Mutating an antibody Fv against a Kribbella DUF2218 domain-containing protein

Target, the DUF2218 domain-containing protein from Kribbella: MPALEAHVETPRADRYRSQLTSHLSHGPGGLQVVSESADELVVDLGTATWTIRSTPDHLILHLEADDPGALEQQSTRVAHRVEQLGRRDSLAVVWAAVG

Starting Fv, numbered sequentially along each chain: VH: EVQLQQSGTVLARPGASVKMSCKASGYTFTNYYMHWVKQRPGQGLEWIGTIYIDLGGLSYNQKFKGKAKLTAVTSASTAYMEVSSLTNEDSAVYYCTRSDIVSPYGMDYWGQGTSVTVSS VL: DVLMTQTPLSLPVSLGDQASISCRSSQSLVESNGITFLEWYLQKPGQSPKLLIYKASDRASGVPDRFSGSGSGTDFTLKISRVEAEDLGVYYCFQSYSGATFGGGTKLEIK

In silico complex, binder last:
């Protein structure tokens, strides 16, 4: 299955993952979350699966999809969401192929 | 200036479908979720569902699964709701309303509402 | 399924009175990070609803400071320190912790 991964350096990775958990699992109709734990969030985007892990110094984004076109499209959407959430910390998402 | 402009009043027969629109302006459409809310005459508010315009997800109140269908056309900054198999219970005002994708702690702007009347 | 119970259903007041509206949820609305998913809305006659309070106690932009929200867990209160004519209408609490649910509404009206 095609996959992309990004390692976003930040001392606030736990905070960003927690904010994404809150925003995507709560608020009116937050039902896109597949699973959540203390350090991991899994989100169903329909055409792709988005996994978010946090370590003390990195926010780790994993994206996988059956269709390479869907993977590319969703990588752009996910990157923009994360960069917008973290704009004050100048978060930047740089994808690398997994495999 | 933020605006959510909803389509006009609908008079419909039982069994028909109606598709109503909510055109957004004055802000970046993909930076906000869009929610839909029902209000029957003289009654309270009821959440129908939410479309995550940026990521493409949908969430529905279980009561409205199969009854309401939410879509959006990003290039037109417009959200849509289709309500099918209309009955008198569907006669209501339907609101679109938004919340910020990075601070989703309130529906901070509401459309003017679309009135739907279903009569035999 | 989170139930939201508002009391009273109708609250007659004189202008200048303090008003207090209660909202109770069937389960806690507080996430582990401390955020409370409780909002208050006002719908004036013939108008769309308007956000007053979010996160149980934070006033939305442009909302006068005579409006205050309080509470935690399952019991929430909206207070209006001095009711003005523009405050009349129906008040709704709203939870978005699990699904989304409006309370039944409280009509603030002149006695």

All structures and binding outcomes were predicted from modelled complexes, not measured.

Step 1. Heavy-chain p.Pro104Leu with light-chain p.Phe94His was predicted to weaken binding. In CDR-H3, leucine lay against target His23 as proline had, but neighbouring Tyr105 lost its hydrogen bond to that histidine. In CDR-L3, the more polar His94 gave up phenylalanine's contact with target Pro28. Either loss could have mattered.

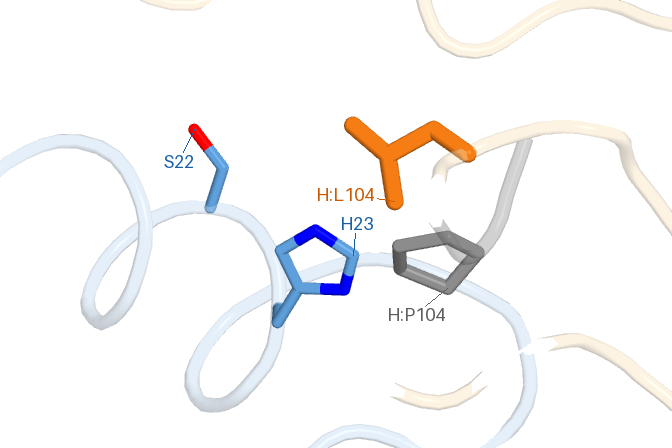
Heavy-chain p.Pro104Leu beside target Ser22 and His23, with the old side chain gray, the new one orange and target residues blue. Each close-up shows one of several predicted models, with close polar atoms joined by dashes; the description keeps to bonds found in a majority of the models.

Step 2. Heavy-chain p.Ile101Leu with light-chain p.Phe94Leu ranked lower than the baseline, still the starting design. Ile101 in CDR-H3 had touched target Arg81 and Gln84, whereas the differently branched leucine kept only Arg81. Leu94 lost target Pro28, suggesting that hydrophobicity alone could not replace the phenyl ring.

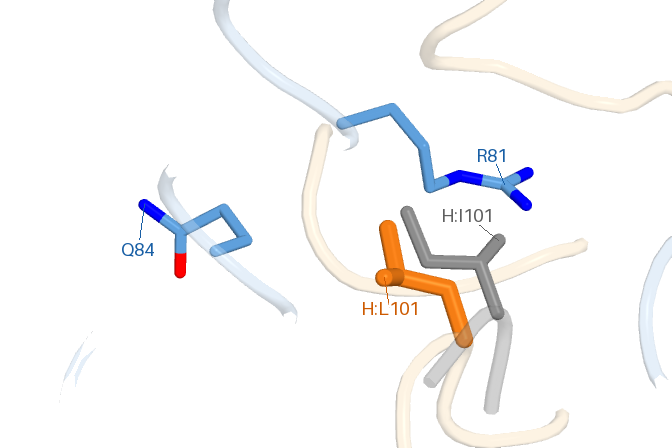
Heavy-chain p.Ile101Leu with target Arg81 and Gln84.

Step 3. Heavy-chain p.Tyr33Val and p.Ile101Thr left the ranking essentially unchanged and were not kept. Valine in CDR-H1 lost tyrosine's hydrogen bond and packing with target Arg81, while Thr101 kept Arg81 but lost Gln84. New hydrogen bonds from heavy-chain Leu55 and Ser59 to target Gln74 and Gly30, respectively, may have compensated.

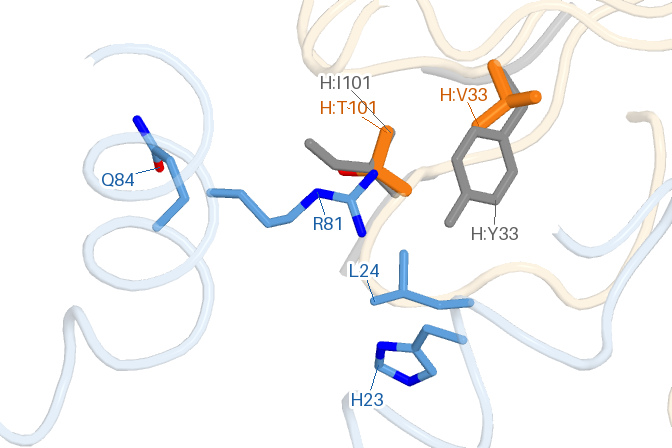
Heavy-chain p.Ile101Thr and p.Tyr33Val with target His23, Leu24, Arg81 and Gln84.

Step 4. With heavy-chain p.Leu55Arg and light-chain p.Ala100Gly, the modelled interface deteriorated sharply. Leu55 in CDR-H2 had nestled among target Leu45, Arg77, Val78 and Arg81. Arginine, probably ill suited to that greasy patch flanked by positive charges, instead bonded to target Asp44 and the Gly46 backbone as the Fv repositioned. Gly100 in CDR-L3 lost alanine's contact with target Pro28.

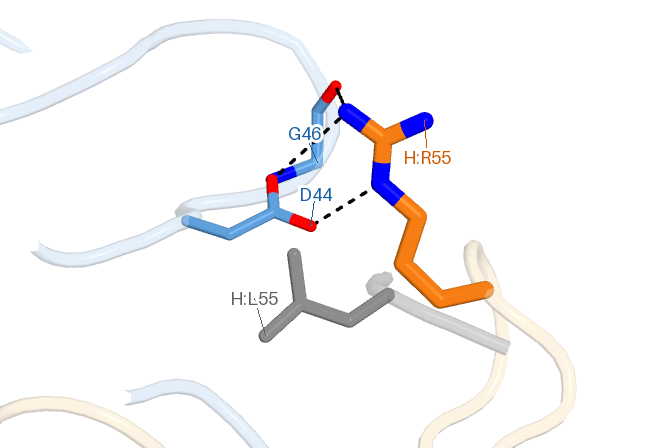
Heavy-chain p.Leu55Arg with target Asp44 and Gly46, the old binder laid onto the new pose.

Step 5. The variant carrying heavy-chain p.Leu58Val and p.Tyr105Phe was predicted to bind more weakly. Position 58 in CDR-H2 had no lasting target contact with either side chain. Phe105 lacked the hydroxyl that had bonded to target His23 and only grazed it, the likelier cause of the decline.

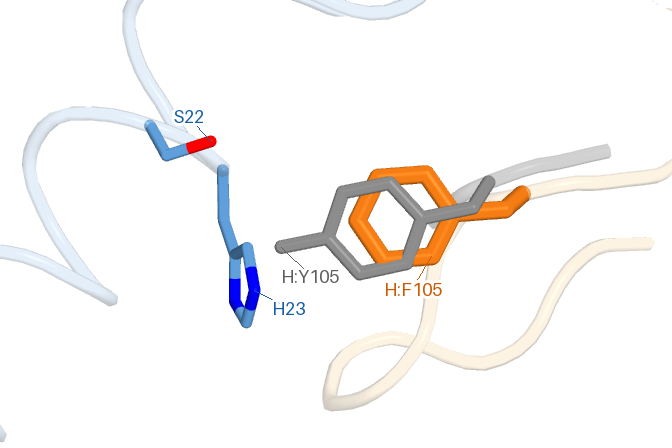
Heavy-chain p.Tyr105Phe with target Ser22 and His23.

Step 6. Heavy-chain p.Asn31Thr with light-chain p.Glu31His ranked lower. Threonine in CDR-H1 mostly lost asparagine's contact with target Gln84. In CDR-L1, glutamate had hydrogen-bonded to target Ser22 and His26; histidine stayed against His26 but bonded to target Glu36 instead, apparently not enough to offset the losses.

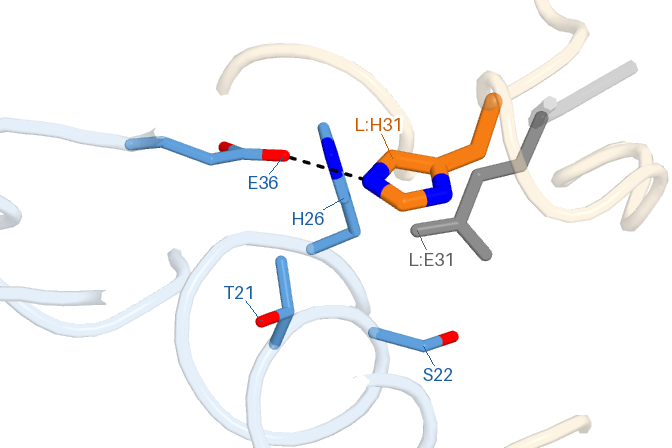
Light-chain p.Glu31His with target Thr21, Ser22, His26 and Glu36.

Step 7. Heavy-chain p.Ser99Thr with light-chain p.Glu31Asp was predicted to strengthen binding, and this design became the baseline. Neither serine nor threonine at CDR-H3 position 99 held the target. Asp31 kept the hydrogen bond to target Ser22 and touched His26 without bonding to it, while light-chain Asn33 gained hydrogen bonds to target Ser18 and Ser22. The shorter acid may have let CDR-L1 settle against that helix.

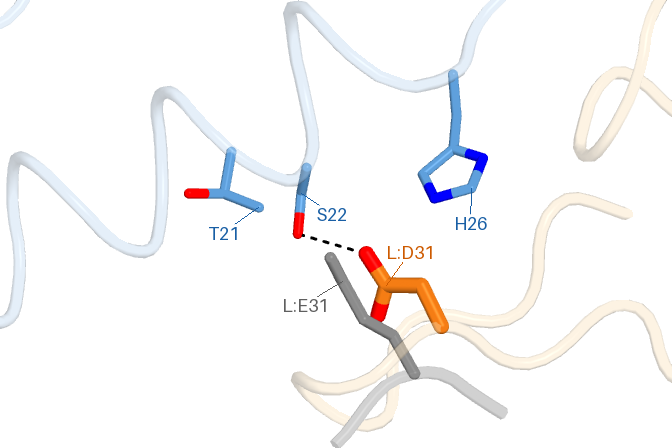
Light-chain p.Glu31Asp with target Thr21, Ser22 and His26.

Step 8. Heavy-chain p.Asp54Glu and p.Ser59Asp, both in CDR-H2, ranked far lower. Although equally charged, the longer Glu54 lost aspartate's salt bridge with target Arg81 and lay against Arg77 and His80. Asp59 lost serine's hydrogen bond to the target Gly29 backbone, and heavy-chain Tyr33 let go of Arg81. Side-chain reach seemed to matter as well as charge.

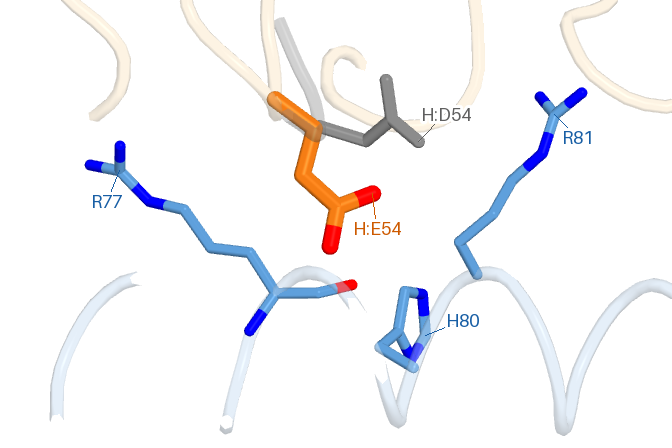
Heavy-chain p.Asp54Glu with target Arg77, His80 and Arg81.

Step 9. Heavy-chain p.Leu55Thr with light-chain p.Gly99Ser was predicted to weaken binding greatly. Threonine kept the backbone hydrogen bond and contact with target Arg77 but lost Val78 and Arg81, probably being too short and polar to fill leucine's place. Ser99 in CDR-L3, like glycine, only skimmed the target loop around Pro28.

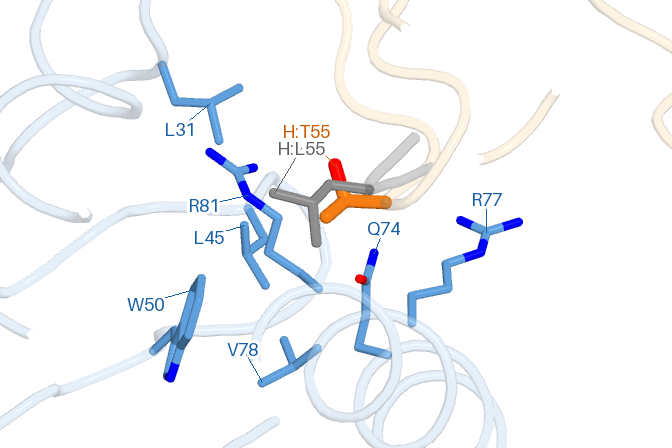
Heavy-chain p.Leu55Thr with target residues including Arg77, Val78 and Arg81.

Step 10. The modelled interface deteriorated severely with heavy-chain p.Leu55Gln and light-chain p.Phe94Trp. Polar glutamine retained the backbone bond to target Arg77 but none of leucine's packing. Trp94 made only marginal contact with target Pro28, and heavy-chain Thr50 lost its bond to that proline's backbone. The larger ring may have fitted poorly.

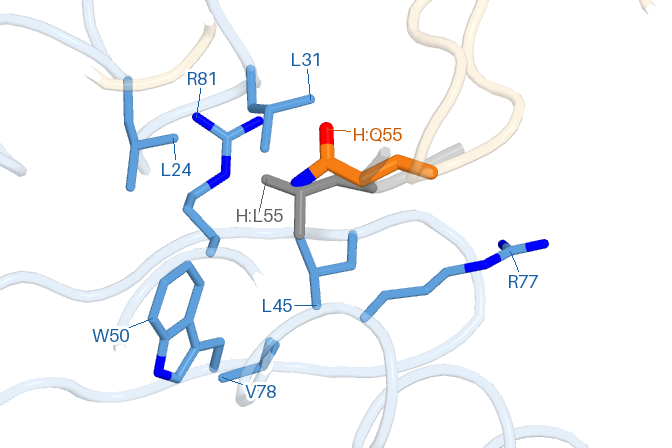
Heavy-chain p.Leu55Gln with target residues including Leu45, Arg77, Val78 and Arg81.

Step 11. Heavy-chain p.Ile101Asp with light-chain p.Asp31Asn ranked far lower. Ile101 had rested against target Arg81, and Asp31 had engaged target Ser22 and His26. The variant could not be placed reliably on the target, so there were no new contacts to explain the result.

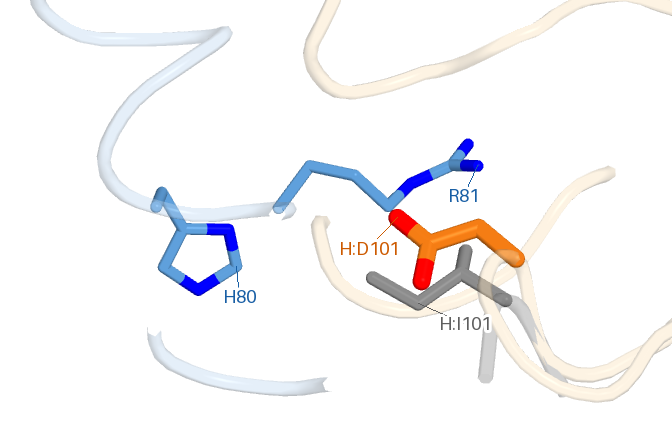
Heavy-chain p.Ile101Asp with target His80 and Arg81, the variant laid onto the earlier design's pose.

Step 12. Heavy-chain p.Thr30Ile with light-chain p.Tyr97Phe made no clear difference to predicted binding, and the baseline stayed. Isoleucine in CDR-H1 firmed up threonine's glancing contact with target His80. Phe97 in CDR-L3 preserved both the packing and the backbone hydrogen bond with target His26, neither of which required tyrosine's hydroxyl.

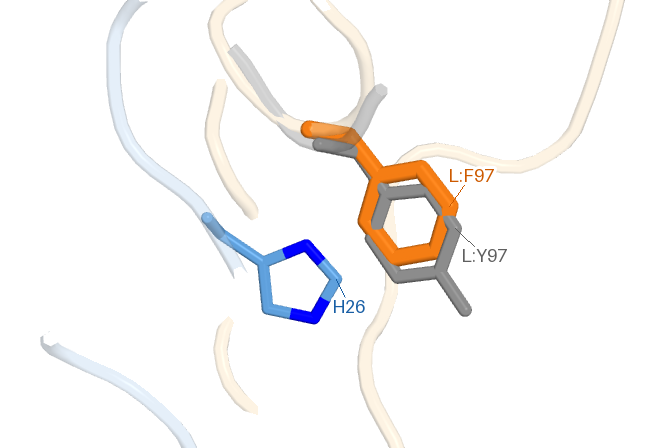
Light-chain p.Tyr97Phe with target His26.

Step 13. With heavy-chain p.Gly57Asp and light-chain p.Ser96Glu, the Fv was predicted to bind much more weakly. Gly57 in CDR-H2 had brushed target Leu31; aspartate formed salt bridges with target Arg77 and Arg81 in an altered binding orientation. Glu96 lost serine's backbone bond to target Gly27 and its close fit against Gly27 and Pro28. The new charge pairs apparently could not repay that disruption.

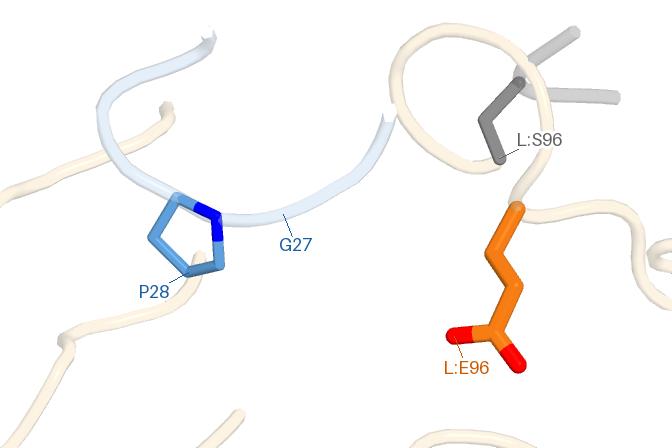
Light-chain p.Ser96Glu with target Gly27 and Pro28.

Step 14. Heavy-chain p.Thr30Ile and p.Tyr33Asn ranked higher, and both entered the baseline. Ile30 again lay against target His80, while Asn33 only grazed Arg81, which tyrosine had bonded. Heavy-chain Ile101 regained target Gln84, and light-chain Phe37 reached target Gly27. Ile30 had brought no net gain in step 12, hinting that the smaller residue 33 helped the loops settle, though neither mutation was tested alone.

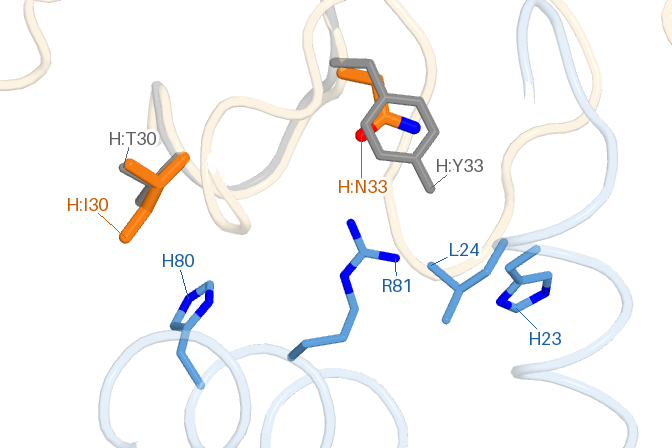
Heavy-chain p.Tyr33Asn and p.Thr30Ile with target His23, Leu24, His80 and Arg81.

Step 15. Heavy-chain p.Leu55Phe and p.Thr99Pro were predicted to weaken binding substantially. Phenylalanine kept leucine's partners and added target Leu31 and Leu45, while proline lost threonine's faint contact with target Pro28. Heavy-chain Ser59 and light-chain Gly99 lost hydrogen bonds to the target's Gly29–Gly30 backbone. The ring may have crowded the site, or proline may have distorted CDR-H3.

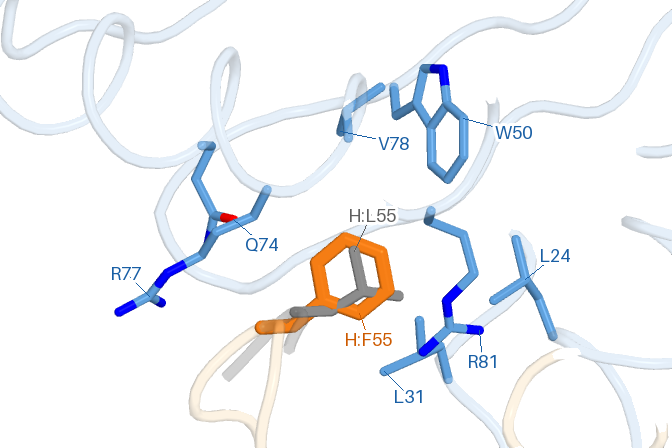
Heavy-chain p.Leu55Phe with target residues including Leu31, Arg77, Val78 and Arg81.

Step 16. Heavy-chain p.Asp54Trp with p.Leu58Tyr ranked far below the baseline. Tryptophan exchanged aspartate's Arg81 salt bridge and His80 contact for target Leu24 and Arg77, while Tyr58 stayed clear of the target. Heavy-chain Ile30 and Asn31 also lost target His80 and Gln84, respectively. As in step 8, losing the salt bridge was a plausible cause.

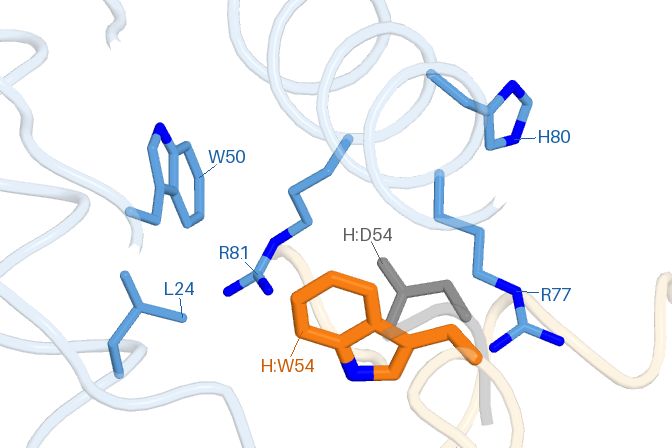
Heavy-chain p.Asp54Trp with target residues including Leu24, Arg77, His80 and Arg81.

Step 17. The modelled interface improved with heavy-chain p.Gly57Val and p.Val102Thr, which were carried forward. Valine met target Leu31 and Leu45, plausibly covering hydrophobic surface that glycine had left open. Thr102 in CDR-H3, similar in shape to the valine it replaced, stayed against target Gln84 and Leu85. Light-chain Asn33 also recovered a bond to target Ser22 lost in step 14.

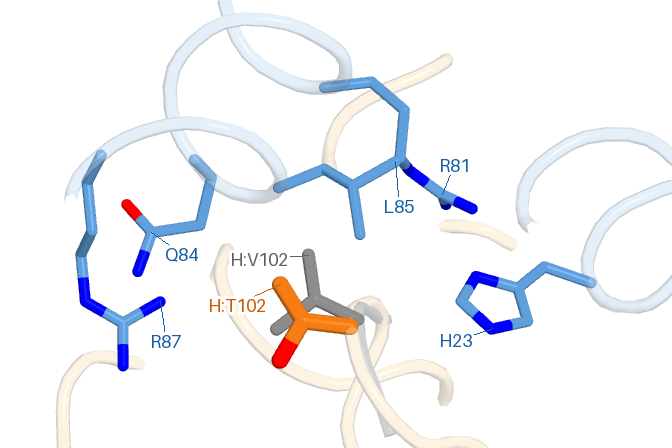
Heavy-chain p.Val102Thr with target residues including Arg81, Gln84 and Leu85.

Step 18. Heavy-chain p.Asn31Asp and p.Ser103Phe ranked level with the baseline and were not adopted. Asp31 largely lost asparagine's hydrogen bond to target His80 and contact with Gln84, and heavy-chain Asp54 also released His80. Phe103 in CDR-H3, like serine, merely brushed target His23. The contacts did not explain why these losses cost so little.

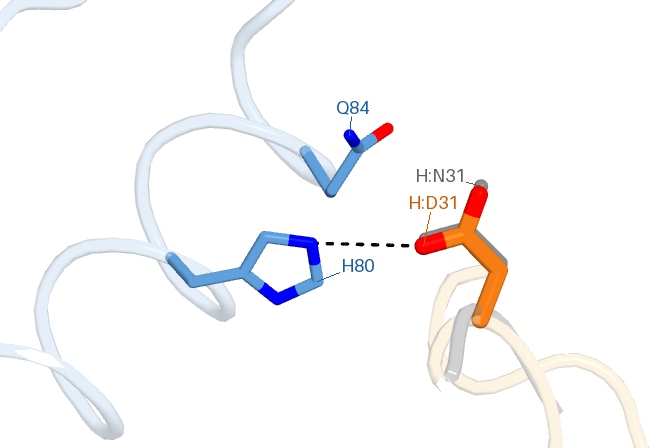
Heavy-chain p.Asn31Asp with target His80 and Gln84.

The best design came from step 17. It combined heavy-chain p.Thr30Ile, p.Tyr33Asn, p.Gly57Val, p.Ser99Thr and p.Val102Thr with light-chain p.Glu31Asp, and ranked far above the start, with a confidently modelled interface.

Its sequence: VH: EVQLQQSGTVLARPGASVKMSCKASGYTFINYNMHWVKQRPGQGLEWIGTIYIDLGVLSYNQKFKGKAKLTAVTSASTAYMEVSSLTNEDSAVYYCTRTDITSPYGMDYWGQGTSVTVSS VL: DVLMTQTPLSLPVSLGDQASISCRSSQSLVDSNGITFLEWYLQKPGQSPKLLIYKASDRASGVPDRFSGSGSGTDFTLKISRVEAEDLGVYYCFQSYSGATFGGGTKLEIK

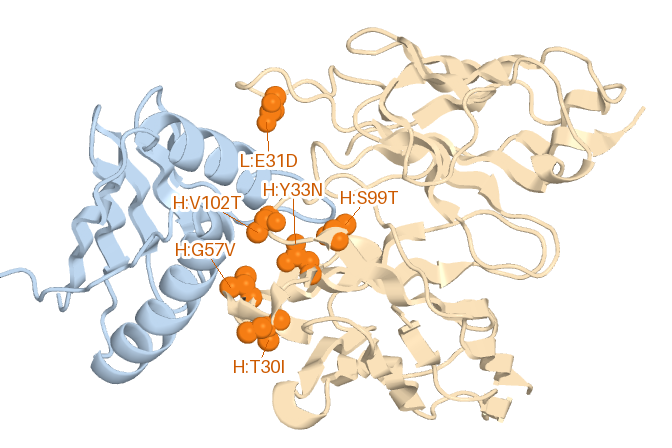
The whole final complex, with the target pale blue, the binder pale orange and side chains that differ from the start as orange spheres.

Because mutations came in pairs, individual preferences remained inferences. Along the target's Arg77–Leu85 helical stretch, the predictions favored a short acid at heavy-chain 54 for Arg81 and leucine at 55 against Arg77, Val78 and Arg81. Around these, the best heavy chain had a small hydrophobe at 57 for target Leu31 and Leu45, Ile30 against His80, Asn33 bonded to Arg81 in the final model, and branched Ile101 and Thr102 against Gln84.

At the target's His26–Gly30 loop, the predictions favored light-chain Phe94 against Pro28, an aromatic residue at light-chain 97 against His26, and small residues near the backbone: light-chain Ser96, Gly99 and Ala100, and heavy-chain Thr50 and Ser59. The target's Ser18–His23 stretch suited hydrogen-bonding partners, namely light-chain Asp31 and Asn33 and the hydroxyl of heavy-chain Tyr105.

The predictions argued against replacing heavy-chain Asp54 or Leu55 or light-chain Phe94, and against adding acids beside the target's glycine-rich loop. Extra salt bridges or broader packing did not rescue variants that lost their existing hold on that loop.